# Fitting a minibinder to the β-sheet of mannose-6-phosphate isomerase

A largely hydrophobic patch of β-sheet, bordered by loops and an exposed strand edge, is the surface this 64-residue minibinder covers on mannose-6-phosphate isomerase from Streptococcus mutans serotype c. All structures and changes in binding described here are computed, not measured.

Target sequence: MAEPLFLQSQMHKKIWGGNRLRKEFGYDIPSETTGEYWAISAHPNGVSVVKNGVYKGVPLDELYAEHRELFGNSKSSVFPLLTKILDANDWLSVQVHPDNAYALEHEGELGKTECWYVISADEGAEIIYGHEAKSKEELRQMIAAGDWDHLLTKIPVKAGDFFYVPSGTMHAIGKGIMILETQQSSDTTYRVYDFDRKDDQGRKRALHIEQSIDVLTIGKPANATPAWLSLQGLETTVLVSSPFFTVYKWQISGSVKMQQTAPYLLVSVLAGQGRITVGLEQYALRKGDHLILPNTIKSWQFDGDLEIIASHSNEC

Starting binder: MKKRMLLANEAGEFVFKIIADDDELEVEVFSGKITAFFDRKDPRVREQLKGLPKEFLKLLGVEE

The predicted pose of the binder on its target:
């Protein structure tokens, strides 16, 4: 009998984090500055653990390695995706991530193309998304001069906004923003600027200027162009389809039957409540639930009032 | 038998494939990884047809 894999997840303190993971999702945060909830992760820095069924207690990285059939017999040596909820109570660092080639050569892991679905944003909240330099030479000069006001491209945001952030894109998430991040499973970050702030031990976090310049792209970032279709009972949106992942938003009000030919599906419930039915078995779904529909689940039915962000890998 | 329509995003890229016959409506992402299914004989689903593009409703013979 095929069953969904509900996940227990790790959280990480960050100098910029807050307490909205508790306030909005009821999670038991380790501190009042908890920045990240690693919702679906096989990454060694914060692996998720199955909390139900026959695989209860099994870490996701071990499940992927030992039960590849649940993942469509994927040939990727590592579980390729990572989803997080970020609670920004202050600016994240201005940063950039390498592509696969650079990351493998210099860091020994995957590159980090990512995307953001904005769960909530305070009035006036902004992100940094791209930069204004027109060449690597100009980029280097503006960074060296600390000319952040002219270099950094700030964009106001609101709940429901979506941003595609391919590797090489200069970016940061501003104060008052909570996002669901879907990304390649990598923990590599090159910091360009961290606002000269200090951690709780009085130390500045490392900057990685030369690596950043190596990997930063020149030119305006190309955001995703979402496509949506609204039917009574289901609003379905393809937020992005990239070489690494496809990300969907589903707004369900009633019943909808679905099928997959994906190797497996990552599912995050961001609002509402309902259930998922697989065969004759029903499972409750609540705001803050994160689960995997393994390859062994080809069809299912959602019932209720649910806001879902779902994703799958696009590997060959 | 089956009628089909492709829907594009604002950039002109096809994203959704809608497929219908007398019994069933399928809404598929163009790449084919996720499909949603609706039974056209279910009274609740009949209201959902109102959300389909007018050109497709004409193709199905349910709207002029």
């Amino acid at each position: 009998m095929a069953e969904p894999l509900f996940l227990q997840s790790q959280m990480h303190k960050k100098i910029w984090g807050g307490n909205r993971l508790r306030k909005e999702f009821g999670y038991d945060i380790p501190s009042e500055t908890t920045g990240e909830y690693w919702a679906i992760s096989a990454h060694p820095n914060g692996v998720s653990v199955v909390k139900n069924g026959v695989y209860k207690g099994v870490p996701l990285d071990e499940l992927y390695a030992e039960h590849r059939e649940l993942f469509g017999n994927s040939k990727s040596s590592v579980f390729p995706l990572l989803t997080k909820i970020l609670d920004a109570n202050d600016w994240l660092s201005v940063q950039v991530h390498p592509d696969n080639a650079y990351a493998l050569e210099h860091e020994g892991e995957l590159g980090k193309t990512e995307c953001w679905y904005v769960i909530s944003a305070d009035e006036g909240a902004e992100i940094i998304y791209g930069h204004e330099a027109k060449s690597k030479e100009e980029l280097r000069q503006m960074i060296a001069a600390g000319d952040w006001d002219h270099l950094l491209t700030k964009i106001p945001v609101k709940a429901g906004d979506f941003f595609y952030v391919p590797s090489g894109t200069m970016h940061a998430i501003g104060k008052g923003i909570m996002i669901l991040e879907t990304q390649q499973s990598s923990d590599t970050t090159y910091r360009v600027y961290d606002f000269d702030r200090k951690d709780d031990q009085g130390r500045k976090r490392a900057l990685h200027i030369e690596q950043s310049i190596d990997v930063l792209t020149i030119g305006k970032p190309a955001n995703a162009t979402p496509a949506w279709l609204s039917l009574q009972g289901l609003e379905t949106t393809v937020l992005v389809s990239s070489p690494f992942f496809t990300v969907y938003k589903w707004q369900i009000s009633g019943s909808v039957k679905m099928q997959q030919t994906a190797p497996y599906l990552l599912v995050s419930v961001l609002a509402g409540q309902g259930r998922i039915t697989v065969g004759l078995e029903q499972y409750a779904l609540r705001k803050g639930d994160h689960l995997i529909l393994p390859n062994t689940i080809k069809s299912w039915q959602f019932d209720g009032d649910l806001e879902i962000i779902a994703s799958h890998s696009n590997e060959c | 038998m089956k009628k089909r329509m492709l829907l594009a995003n604002e950039a002109g890229e096809f994203v959704f494939k809608i497929i219908a016959d007398d019994d069933e409506l399928e809404v598929e992402v163009f790449s084919g990884k996720i499909t949603a299914f609706f039974d056209r004989k279910d009274p609740r689903v009949r209201e959902q047809l109102k959300g389909l593009p007018k050109e497709f409703l004409k193709l199905l013979g349910v709207e002029e």

Residue numbers up to 64 refer to the binder, and higher numbers to the target. The binder's fourth strand pairs with the target's edge through backbone hydrogen bonds to Lys257 and Gln259, while its other strands cover the sheet around Leu229 and Val238. Each variant is made from and compared with the current lead, initially the starting design.

## Glutamate 10 to leucine, glycine 51 to lysine

What happens when a loop loses an acid and the helix gains a base?

Result: Predicted binding is reduced. Glu10 only grazes the target's Thr225, as Gly51 does Leu229 through Leu231. The variant cannot be placed reliably, and these faint contacts do not explain the loss.

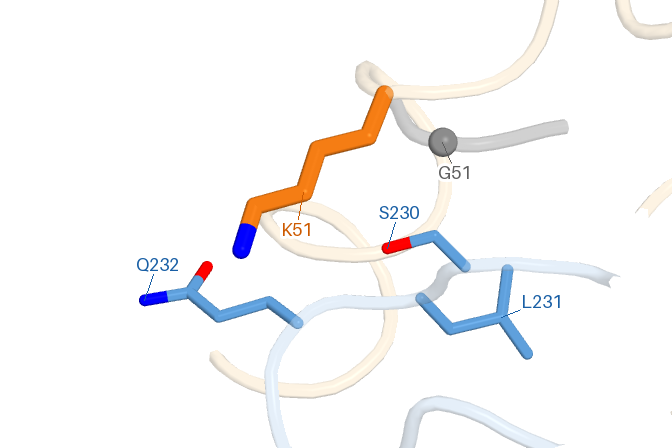
Glycine 51 to lysine is overlaid on the lead's pose near Ser230, Leu231 and Gln232, with the old residue gray, the new orange and the target's blue. Throughout, dashed lines are the polar contacts of just the one model drawn; the text goes by what most predictions agree on, which may be fewer bonds.

## Valine 29 to glutamate, glycine 32 to arginine

How do charges fare in the third strand and the following loop?

Result: The modelled interface deteriorates sharply. Val29 rests against the target's Val238 and Tyr248, and the Gly32 backbone hydrogen-bonds to Thr261. The new arrangement is uncertain; burying a carboxylate or losing glycine's flexibility could be responsible.

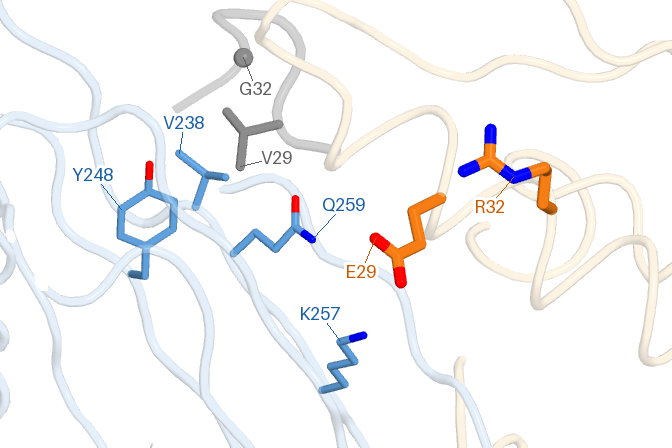
Valine 29 to glutamate and glycine 32 to arginine are overlaid on the lead's pose near Val238, Tyr248, Lys257 and Gln259.

## Isoleucine 34 to leucine, glutamine 48 to methionine

What comes of substitutions that roughly preserve size?

Result: Predicted binding is greatly reduced, leaving no dependable pose. Ile34, on the fourth strand, nestles among the target's Tyr248, Trp250, Gln260 and Leu265. Gln48, on the helix, hydrogen-bonds to the Gln232 backbone. Either leucine's different branching or methionine's lack of an amide might matter.

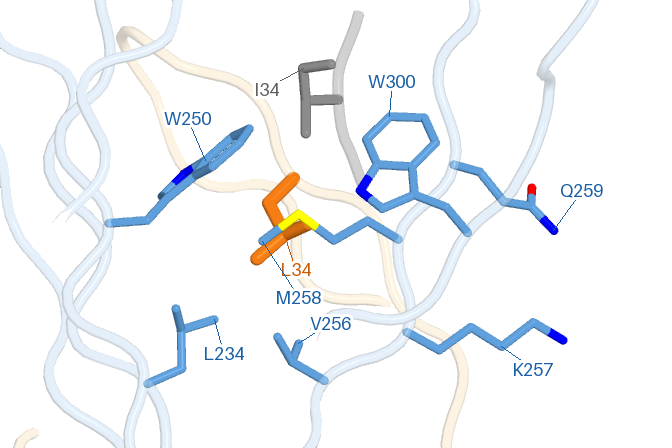
Isoleucine 34 to leucine is overlaid on the lead's pose near Trp250 and Met258.

## Isoleucine 34 to tyrosine

How does that pocket respond to an aromatic ring?

Result: The substitution is predicted to be very harmful. Tyrosine's contacts cannot be assigned, but its long, polar-tipped side chain probably fits poorly where isoleucine meets Tyr248 and Trp250.

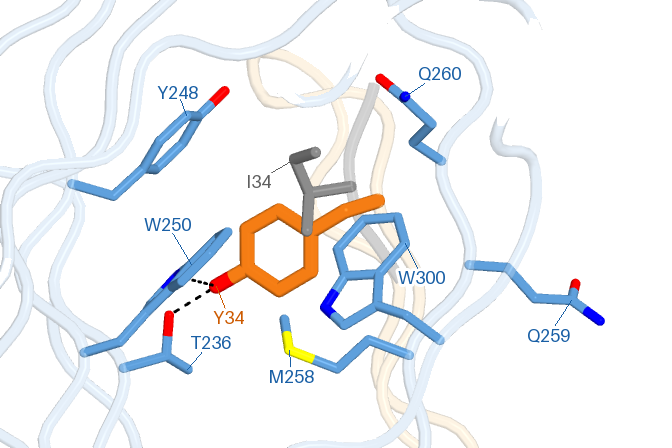
Isoleucine 34 to tyrosine is shown with Tyr248, Trp250 and Gln260.

## Alanine 11 to glycine, phenylalanine 37 to tyrosine

What if a loop loses a methyl group and the fourth strand gains a hydroxyl?

Result: By the model, this variant is much less likely to bind. Ala11 touches the target's Thr225, while Phe37 pairs with the Lys257 backbone and leans on Gln259. Glycine may loosen the loop, but the pose is unresolved and neither substitution is isolated.

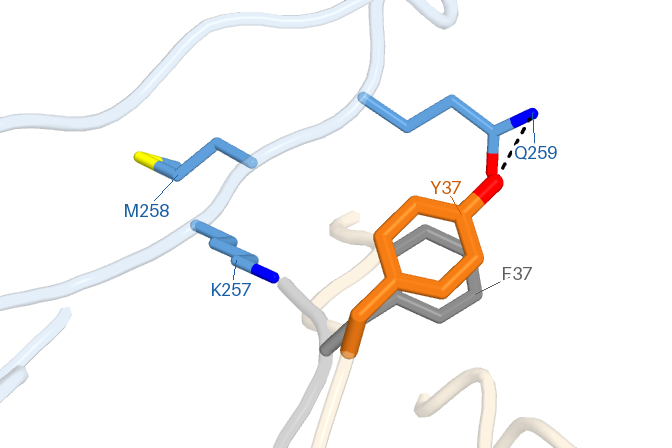
Phenylalanine 37 to tyrosine is shown with Lys257, Met258 and Gln259.

## Alanine 8 to proline

What does proline do in the first strand?

Result: Predicted binding is essentially unchanged, and the current lead stays. Neither residue keeps contact with the target, which may explain the tolerance. Elsewhere, Phe37 gains contact with Met258 and Val45 with Gln232, while Asn9 loses its packing against Thr225 and Leu52 against Leu231.

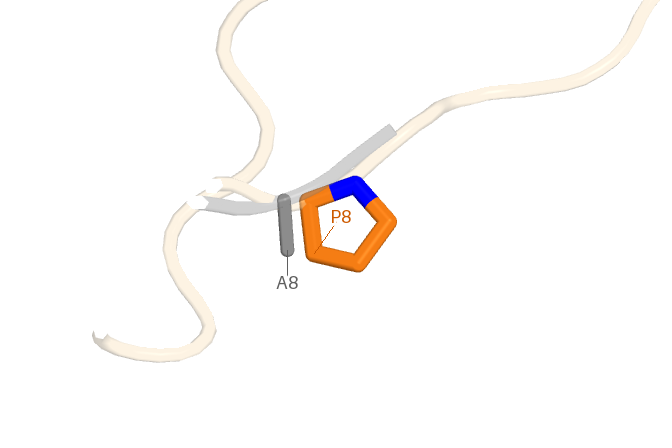
Alanine 8 to proline is shown with no target residue nearby.

## Phenylalanine 37 to tryptophan

How does a larger ring fare along the paired strand?

Result: It is predicted to be harmless, but brings no clear gain and is not kept. Trp37 retains the backbone bond to Lys257 and lies against Lys257 and Met258 instead of Gln259, suggesting room for a bigger ring. At the target's Thr261, Lys33 gains packing and Gly32 loses its hydrogen bond.

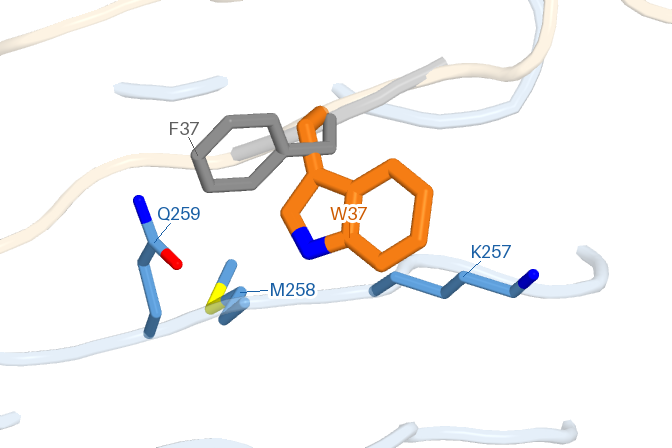
Phenylalanine 37 to tryptophan is shown with Lys257, Met258 and Gln259.

## Alanine 36 to glutamine

What about a longer, polar side chain next door?

Result: Predicted binding is reduced. Ala36 sits against the target's Met258. No trustworthy pose emerges for glutamine, which may be too large or too polar for this spot.

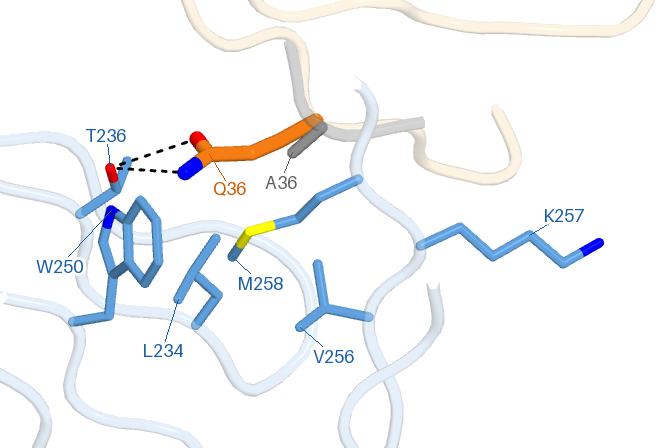
Alanine 36 to glutamine is shown with Trp250, Val256 and Met258.

## Glutamate 10 to asparagine, glycine 32 to tyrosine

How do the loops take an amide and a ring?

Result: The modelled interface deteriorates, and its geometry becomes uncertain. Glu10 scarcely reaches Thr225, whereas Gly32 bonds to Thr261 through its backbone. Both variants replacing this glycine fare poorly, hinting that the turn needs it, though each carries another substitution.

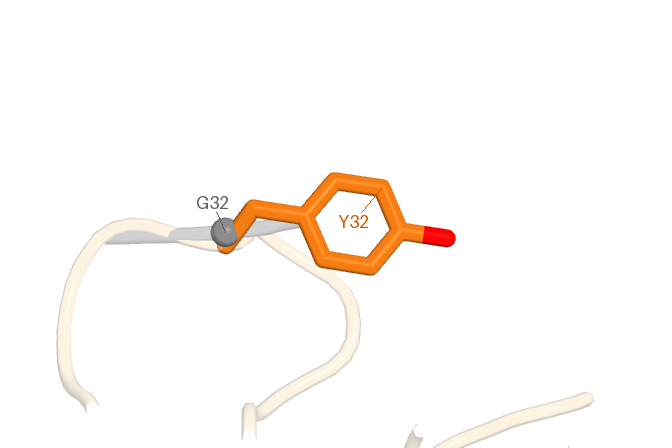
Glycine 32 to tyrosine is shown with no target residue nearby.

## Leucine 7 to phenylalanine, glutamate 47 to aspartate

What follows from a bulkier first-strand residue and a shorter helix acid?

Result: The pair is predicted to be harmful. Leu7 shares the target's Leu229 with Phe16, Ile18 and Val27, while Glu47 merely brushes Gln232. A ring might crowd that cluster, although there is no reliable pose to check and aspartate could contribute.

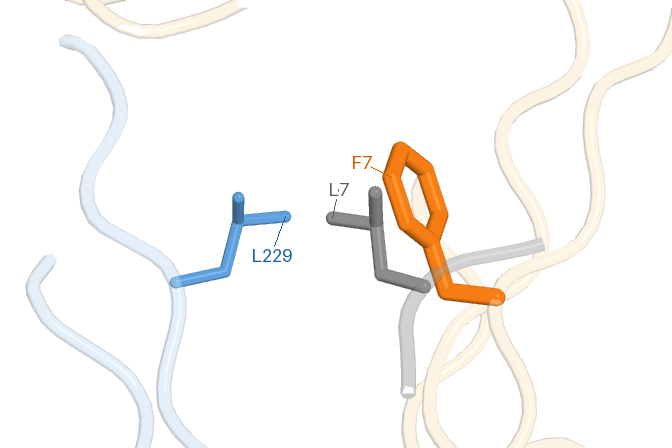
Leucine 7 to phenylalanine is shown with Leu229.

## Phenylalanine 38 to leucine

What does a smaller hydrophobic residue do on the fourth strand?

Result: The variant is less likely to bind, by the model. Phe38 spans the target's Leu231, Leu234 and Val256. Leucine's placement is unclear, but it probably fills this greasy hollow less fully.

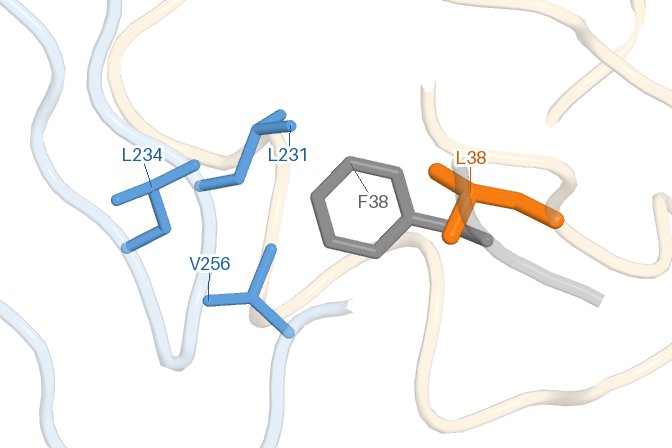
Phenylalanine 38 to leucine is overlaid on the lead's pose near Leu231, Leu234 and Val256.

## Lysine 33 to threonine, glutamine 48 to histidine

How do a branched loop residue and a ring on the helix fare?

Result: Predicted binding is sharply reduced, with no settled pose. Lys33 pairs with the Thr261 backbone and lies against Ala262 and His312. Threonine may lack that reach, or histidine may miss Gln48's hydrogen bond to Gln232.

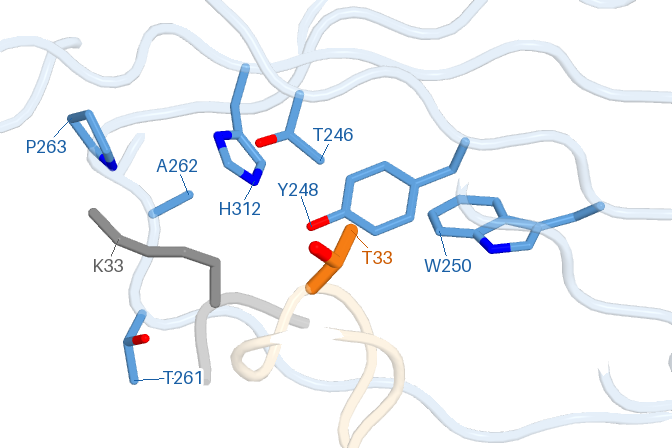
Lysine 33 to threonine is overlaid on the lead's pose near Thr261, Ala262 and His312.

## Glutamine 48 to aspartate, glycine 51 to lysine

What happens with opposite charges a helical turn apart?

Result: Predicted binding is improved, and this variant becomes the current lead. Asp48 keeps a hydrogen bond to the Gln232 backbone and rests on Leu231 rather than Gln232. Lys51 only skims Ser230. Val45 gains contact with Gln232 as Leu52 leaves Leu231.

Aspartate may be a good acceptor for the target's backbone, and the charges could steady the helix together. Lys51 also appears in the unfavorable variant with Leu10, so it does not guarantee a gain.

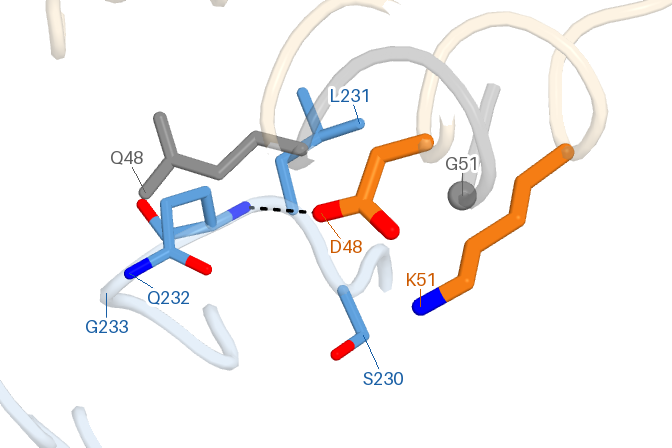
Glutamine 48 to aspartate and glycine 51 to lysine are shown with Ser230 through Gly233.

## Phenylalanine 38 to leucine, aspartate 48 to tyrosine

What if the strand loses a ring and the helix gains one?

Result: The modelled interface deteriorates badly, leaving the new contacts unknown. In the current lead, Phe38 touches Leu231, Gln232, Leu234 and Val256. Leu38 is already unfavorable alone, and tyrosine may add to the damage by removing Asp48's hydrogen bond.

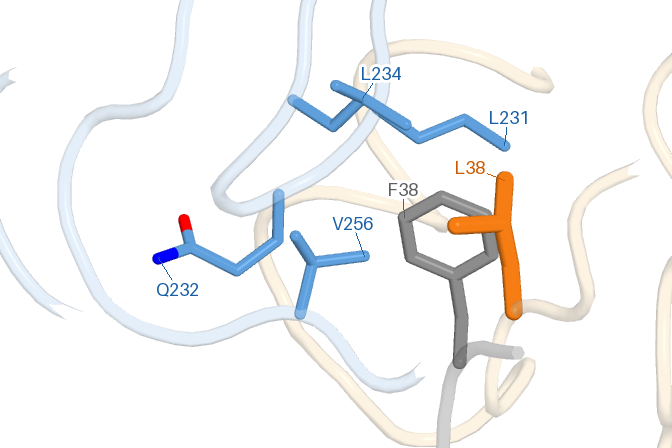
Phenylalanine 38 to leucine is overlaid on the lead's pose near Leu231, Gln232, Leu234 and Val256.

## Arginine 40 to asparagine

What is the effect of removing a charge from the loop after the fourth strand?

Result: The substitution is predicted to be helpful and is carried forward. Neither residue holds a contact with the target, so direct interactions do not explain the gain. Leu49 replaces Leu25 against the target's Leu231, possibly reflecting a shift in the helix.

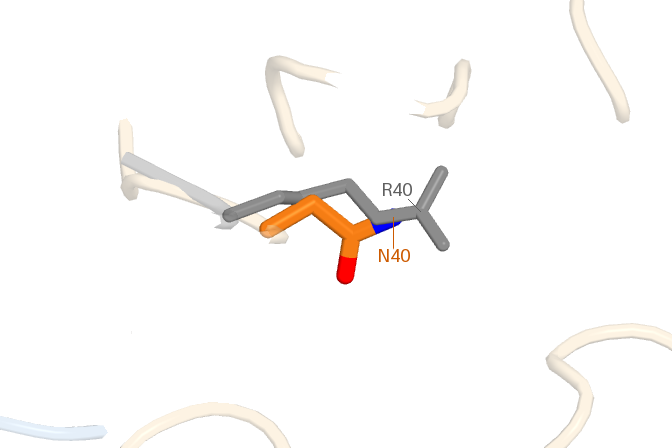
Arginine 40 to asparagine is shown with no target residue nearby.

## Valine 29 to threonine, lysine 33 to glutamine

How do neutral polar residues fare near the target's Tyr248?

Result: The modelled interface improves, and both substitutions are kept. Thr29 retains contact with Tyr248 but loses Val238. Gln33 preserves the backbone pairing with Thr261 and the contacts with Ala262 and His312, while giving up a backbone hydrogen bond to Tyr248 and packing against Thr261. Gly32 gains a backbone bond to Thr261.

Threonine's valine-like shape and glutamine's length may preserve the fit while the loop settles, but their contributions cannot be separated.

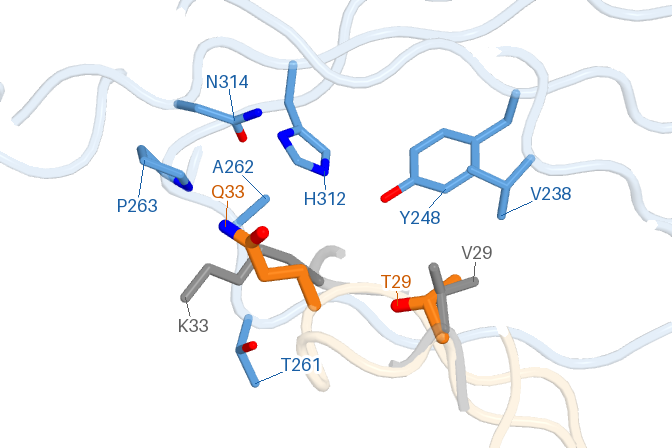
Valine 29 to threonine and lysine 33 to glutamine are shown with Val238, Tyr248, Thr261, Ala262 and His312.

## What does this target want from a binder?

The best design carries Thr29, Gln33, Asn40, Asp48 and Lys51. Its interface is confidently modelled, and predicted binding is greatly improved over the start.

Final binder: MKKRMLLANEAGEFVFKIIADDDELEVETFSGQITAFFDNKDPRVREDLKKLPKEFLKLLGVEE

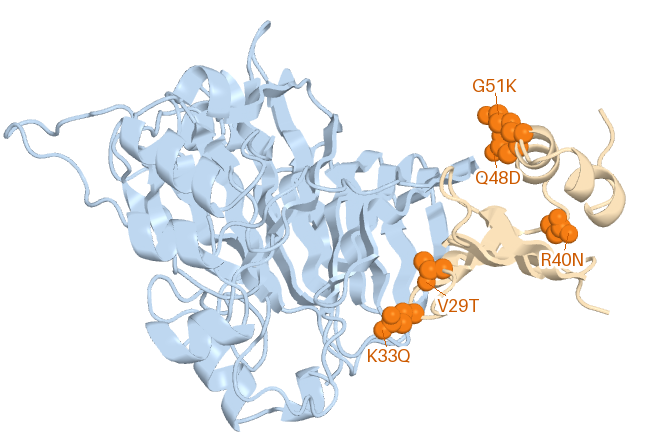
The final complex shows the target in pale blue and the binder in pale orange, with substituted side chains as orange spheres.

The predictions favor backbone pairing from binder positions 33, 35 and 37 to the target's Thr261, Gln259 and Lys257, supported by closely fitted hydrophobic side chains: isoleucine at 34, small alanine at 36 and phenylalanine at 38. Position 37 accepts phenylalanine or tryptophan. Leu7, Val15, Phe16, Ile18 and Val27 cover the neighboring sheet, though most are never varied.

Around this core, the predictions favor threonine at 29 together with glutamine at 33, aspartate at 48 together with lysine at 51, and asparagine at 40. They argue against tyrosine at 34, glutamine at 36 and leucine at 38. Less certainly, because the evidence comes from paired substitutions, they also discourage an acid at 29, replacing Gly32, and methionine or a ring at 48.